Side-chain chemistry of a minibinder against a GrlR family regulatory protein

The site on this GrlR family regulatory protein from Vogesella is built largely from loops rich in aliphatic residues, proline and glycine. A binder must cover these nonpolar surfaces while accommodating exposed backbone groups and a charged arginine, all of which give up water on burial.

Target sequence: MLRDGLYGLHFQNRGEDFGSGVVSLRDGFINGGDHGFAYQGQLLESLSGGEDGRIRVRMQMHIHKWNPAILSVIPGLNSYTLDVQGHYDPQHDTFQLTGVLPAVPGICLDLMAVRIGDLLTA

Starting 69-residue binder: SIASIISKIEAIIKFIAKVLKQRYRYKKYGEEKGMFAKLSDEQAKKVIKLAIKEIEELLDKLEEELKKQ

Computed backbone of the complex, before any changes:
Amino acid sequence: MLRDGLYGLHFQNRGEDFGSGVVSLRDGFINGGDHGFAYQGQLLESLSGGEDGRIRVRMQMHIHKWNPAILSVIPGLNSYTLDVQGHYDPQHDTFQLTGVLPAVPGICLDLMAVRIGDLLTA
Amino acid sequence: SIASIISKIEAIIKFIAKVLKQRYRYKKYGEEKGMFAKLSDEQAKKVIKLAIKEIEELLDKLEEELKKQ
């Protein structure tokens, strides 16, 4: 249903761009990063049958700063979880998602992912 | 380096000002623009305390760098 592959990932919130990175999606597991952060995630639910053929998804993502040269989005919060939900479009292999930060529940991030290639296999 | 540490402290102070400004404008004018505008008092305090703790750690590093001179 959700297509495994490499995805380009973009983070933003209403006119602020928080960066971009690359993740792998394989069997419901997400792993990747960017120049400052590592991402590790897991698909929790996917529900077919929405309008437009889009698939509703729910995920949990762990974000960890590995690069000491940069500041986190919230200075001093260098390791945190995002609760992520939204839709996958199987026609275009794209995700449109919203992440909520449980450590500060009033903060939301928009995430968009676009498939850019296949995963290598053994 | 000393310059890199100071630059990070400056950025964090600007971050704190941004949080306070967005919340003030939301409370006074209903302006919802910005990630921090709608934070509750408790949530904003938590965010600012995290930022202050990072400044404290950077000040410790600055003192250590000065000892190398």

The binder faces the site with two helices and the loop between them. All structures and binding outcomes here are model predictions, and none comes from an experiment. Each step makes changes to the template, the best binder so far, and is judged against it.

1. K38E with Q43E is predicted to improve binding. In the binder's loop, Lys38 has no stable partner, whereas Glu38 forms a salt bridge with target Arg14. On helix 2, Glu43 keeps the contact of Gln43 with target Val104, reaches Pro105 and hydrogen-bonds to the Gly106 backbone. Either new polar interaction may help, and both changes enter the template.

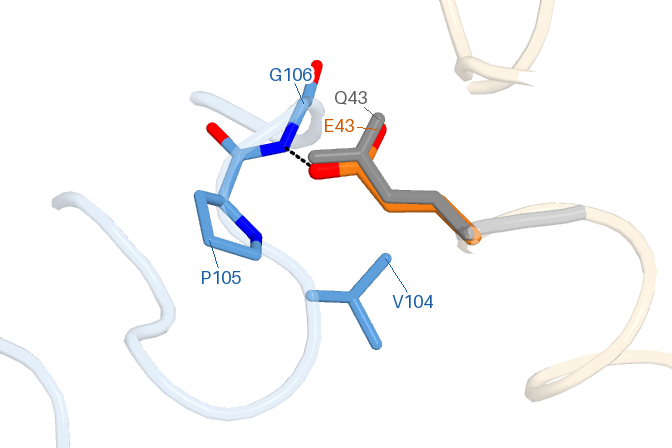
Q43E beside target Val104, Pro105 and Gly106, with the old side chain gray, the new one orange and target residues blue. Here and below, any dashes link polar atoms that lie close in one sampled model; a bond that most other predictions lack is treated as absent in the text.

2. F36L, E38Q and E43R together are predicted to be strongly deleterious. The model cannot place this variant reliably, so its contacts are unknown. The changes shrink the loop residue covering target Ile107, neutralize the partner of Arg14 and reverse the charge beside Gly106. Any of these could be responsible.

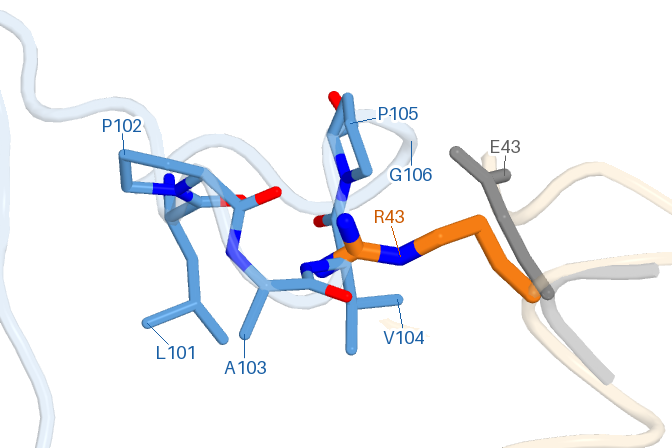
E43R laid onto the template's pose, near target Val104, Pro105 and Gly106.

3. With I12R, F36Y and E38F, the binder is much less likely to bind, by the model. Arg12 on helix 1 keeps target Leu71 but loses Pro75, and Phe38 rests against Arg14 without a salt bridge. Binder Lys8 also loses its contacts. Tyr36 gains a hydrogen bond to the target's Val73 backbone, apparently too little to compensate.

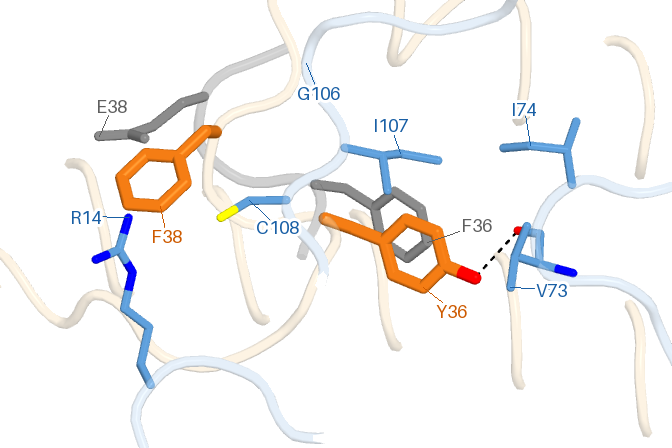
F36Y and E38F among target Arg14, Val73 and Ile107.

4. The pair K8G and E43Q is predicted to impair binding. Lys8 on helix 1 touches target Ala69 and Leu71 and hydrogen-bonds to the Pro68 backbone; glycine does neither and may also loosen the helix. Gln43 only grazes target Val104 to Gly106, without the glutamate's hydrogen bond.

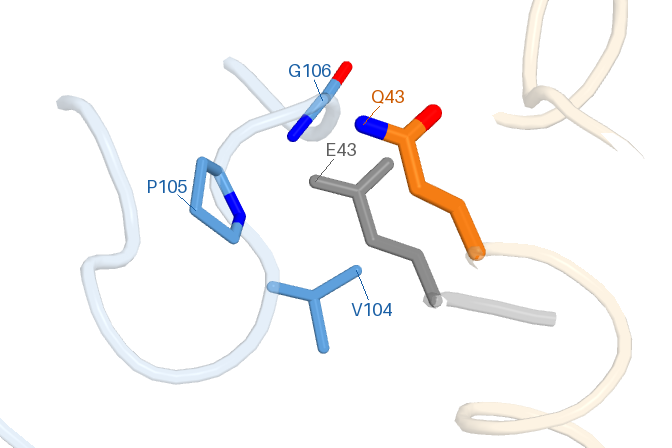
E43Q next to target Val104, Pro105 and Gly106.

5. Combining K8I, Y29N and E38H is predicted to be deleterious. Ile8 gives up the lysine's contacts and scarcely reaches target Leu71. His38 offers Arg14 a hydrogen bond in place of the salt bridge, probably a weaker attraction. Binder position 29 has no lasting contact as either residue.

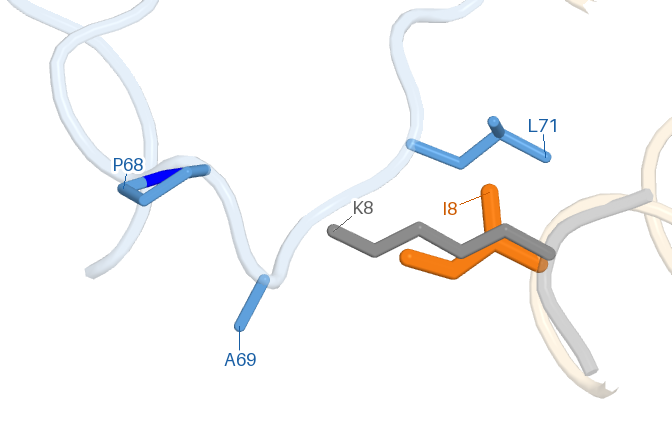
K8I near target Pro68, Ala69 and Leu71.

6. A51L and E54L, both on helix 2, are predicted to impair binding severely. No dependable complex emerges. In the template, Ala51 forms a backbone-to-backbone hydrogen bond with target Pro75, and Glu54 lies against Gly76. So close an approach may leave no room for leucine at 51, though the two effects cannot be separated.

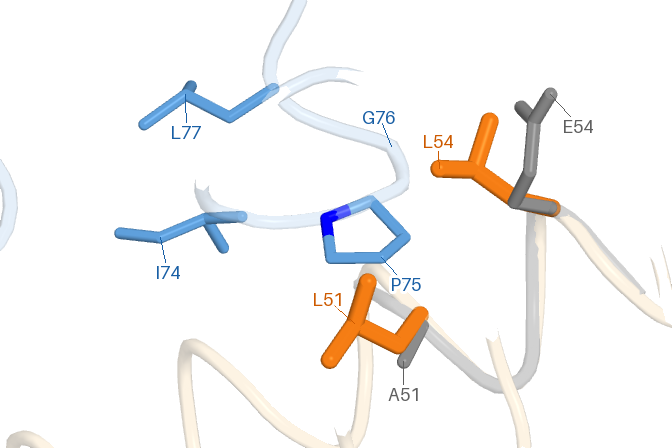
A51L and E54L laid onto the template's pose, beside target Pro75 and Gly76.

7. L50Y alone is predicted to be beneficial. Leu50 on helix 2 merely brushes the target loop from Ile74 to Leu77, while Tyr50 settles against Ile74, Gly76 and Leu77. The longer, flat side chain seems to fill space that leucine leaves open, aided by glycine's lack of a side chain. Tyr50 joins the template.

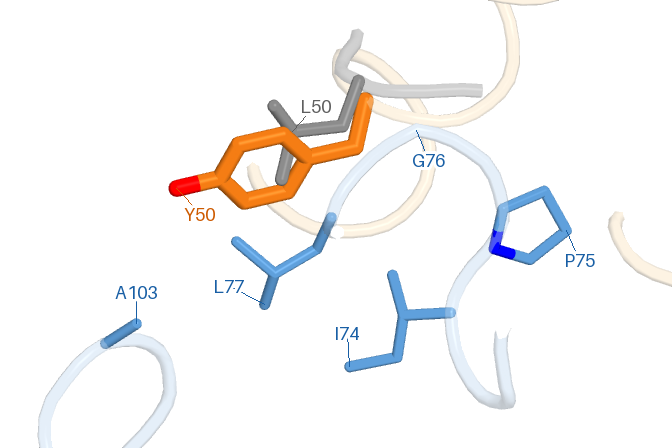
L50Y against target Ile74, Pro75, Gly76 and Leu77.

8. F36L, K46R and E54K make binding far less likely, by the model. The variant has no trustworthy placement. It alters the ring against target Ile107, the lysine bonded to the Ala103 backbone and the charge beside Gly76. F36L also appears in step 2, which casts suspicion on it without isolating it.

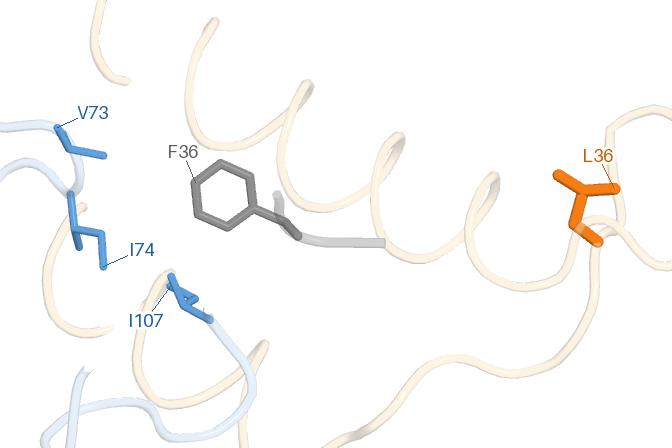
F36L laid onto the template's pose, near target Val73, Ile74 and Ile107.

9. E32P is predicted to be neutral. This binder loop position hydrogen-bonds to target Arg14 through its backbone, and proline preserves that bond, suggesting that the glutamate side chain contributes little. The template keeps Glu32.

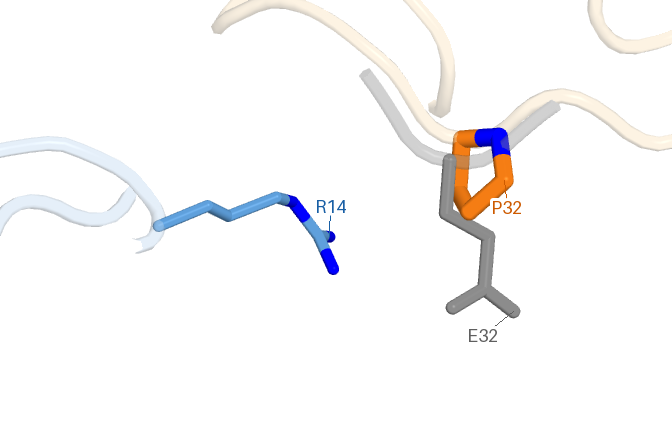
E32P beside target Arg14.

10. For K8L with I12M, the prediction is a large impairment of binding. The model finds no convincing arrangement. Leucine cannot supply the side-chain hydrogen bond of Lys8 to target Pro68, and methionine is longer than the Ile12 seated against Leu71 and Pro75, but the cause remains unresolved.

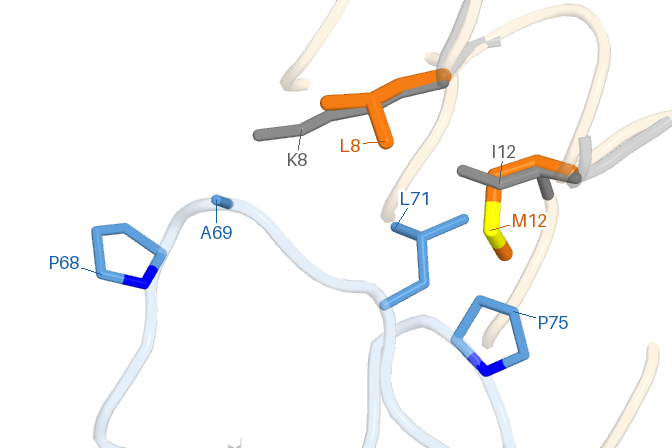
K8L and I12M laid onto the template's pose, near target Pro68, Ala69, Leu71 and Pro75.

11. E32A plus E43Y is predicted to be highly deleterious. Again the binder's placement is uncertain. Since position 32 tolerates proline and acts through its backbone, the likelier cause is Tyr43, which puts a bulky ring where a carboxylate meets the target's Gly106 backbone.

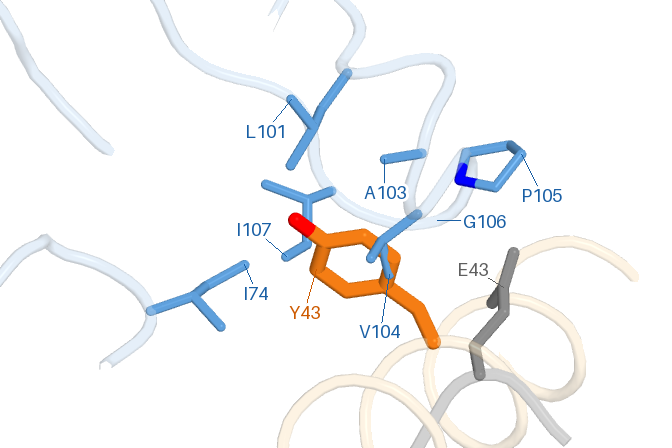
E43Y laid onto the template's pose, near target Val104, Pro105 and Gly106.

12. K8L, I12T and E32P yield a binder that is more likely to bind, by the model. Leu8 trades the hydrogen bond to target Pro68 for nonpolar contact with Ala69, Ile70 and Leu71. The smaller Thr12 keeps Pro75 but releases Leu71, and binder Glu54 now touches both. Pro32 retains the bond to Arg14. Because K8L also occurs in step 10, its value seems to depend on its companions, perhaps a compact residue at 12. All three changes pass into the template.

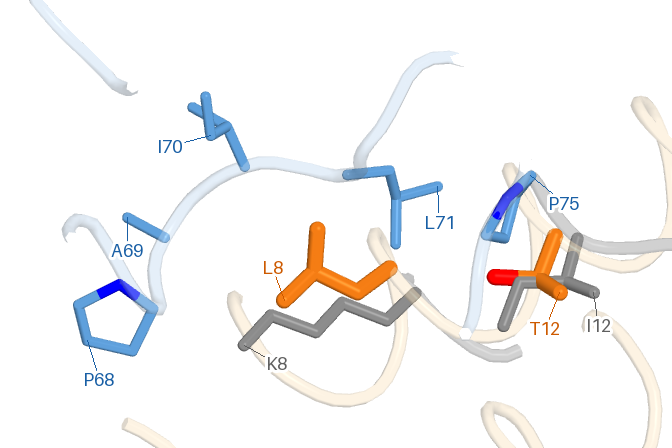
K8L and I12T along target Ala69, Ile70, Leu71 and Pro75.

13. On its own, F15I is predicted to impair binding greatly. Phe15 on helix 1 spans target Ile74 and Pro75, but Ile15 reaches only Pro75. Binder Met35, Tyr50 and Glu54 each lose a contact as well, despite small gains elsewhere. Hydrophobicity without the ring's reach appears insufficient.

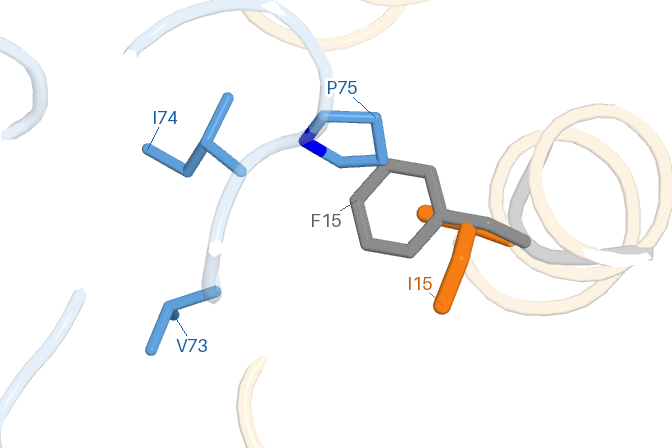
F15I facing target Val73, Ile74 and Pro75.

14. M35L with Y50L is predicted to be deleterious. In the binder's loop, Met35 extends across target Asn13, Phe18, Val73, Ile107 and Leu109; the shorter, branched leucine retains only Asn13 and Phe18. Leu50 undoes the closer fit of step 7, and the bond from binder Ala51 to Pro75 disappears. Both changes plausibly contribute.

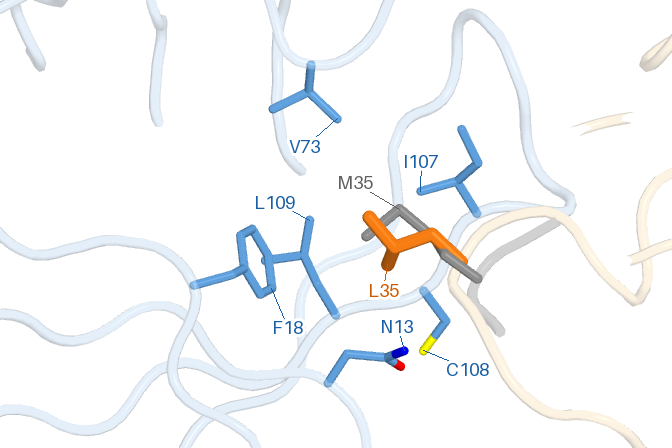
M35L among target Asn13, Phe18, Val73, Ile107 and Leu109.

15. A variant carrying L8W, E43F and E54I is far less likely to bind, by the model. Its contacts cannot be reliably assigned. Tryptophan may crowd target Ala69 to Leu71, phenylalanine cannot reproduce the hydrogen bond to Gly106, and isoleucine may fit poorly beside Pro75 and Gly76.

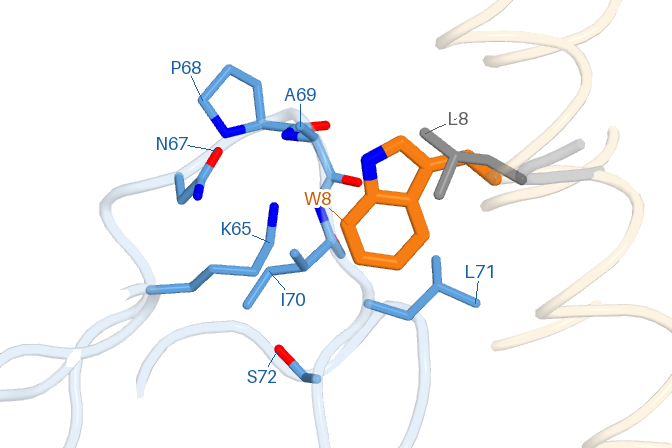
L8W laid onto the template's pose, near target Ala69, Ile70 and Leu71.

16. F15N is predicted to be strongly deleterious. Like isoleucine, asparagine keeps target Pro75 and loses Ile74, and binder Thr12 also slips off Pro75. A nonpolar and a polar replacement thus share the same defect, which points to the size and shape of the phenyl ring.

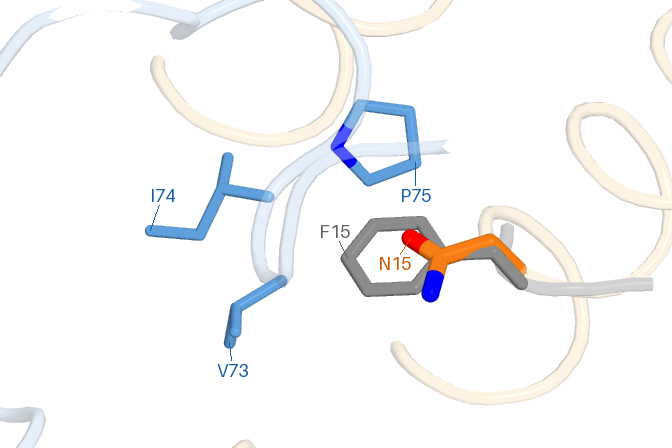
F15N facing target Val73, Ile74 and Pro75.

17. Together, A11W and E54H are predicted to impair binding sharply. Trp11 on helix 1 covers target Leu71, which Ala11 hardly reaches, while His54 loses Leu71 and keeps Pro75 and Gly76. Binder Tyr50 leaves Gly76, and Ala51 loses its bond to Pro75. The added bulk may push helix 2 away from this loop.

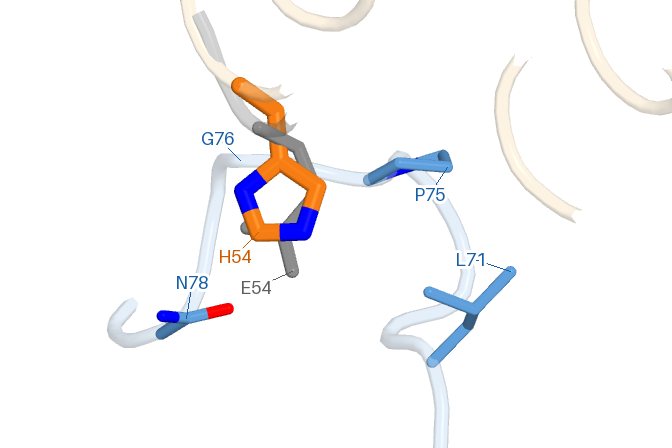
E54H beside target Leu71, Pro75 and Gly76.

The best design is the template from step 12, carrying K8L, I12T, E32P, K38E, Q43E and L50Y. It is predicted to bind far better than the starting binder, with a confidently modelled interface.

Final sequence: SIASIISLIEATIKFIAKVLKQRYRYKKYGEPKGMFAELSDEEAKKVIKYAIKEIEELLDKLEEELKKQ

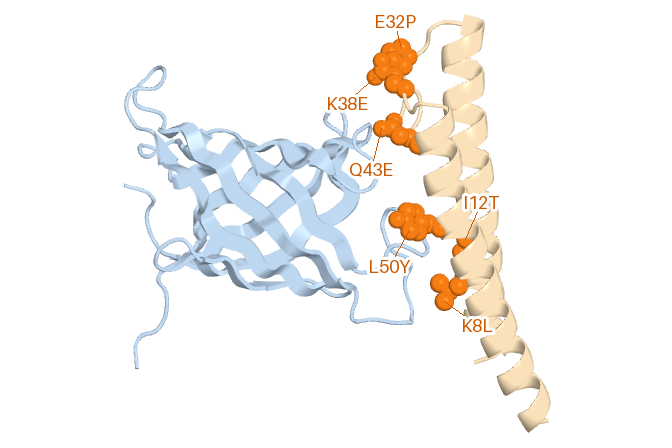
The final complex, with the target pale blue, the binder pale orange and side chains that differ from the start as orange spheres.

The predictions favor a binder that grips the target's Ile74 to Leu77 loop with two aromatic rings, Phe15 and Tyr50, the preferences best supported by single changes. Around them, they favor a small Ala51 that lets the backbone approach Pro75, and Leu8 paired with a compact Thr12 along Ala69 to Pro75. In the binder's loop, a long, flexible Met35 and an aromatic Phe36 cover the patch around target Ile107, while position 32 needs mainly its backbone.

The favored polar contacts are binder Glu38 with target Arg14, Glu43 with the Gly106 backbone and Lys46 with the Ala103 backbone, with Glu54 lying along Leu71, Pro75 and Gly76. The predictions argue against smaller side chains at 15 and 50. Less certainly, since these changes come in groups, they disfavor leucine at 35 or 36, extra bulk at 11, 12 or 51, and replacing the glutamates at 38, 43 and 54.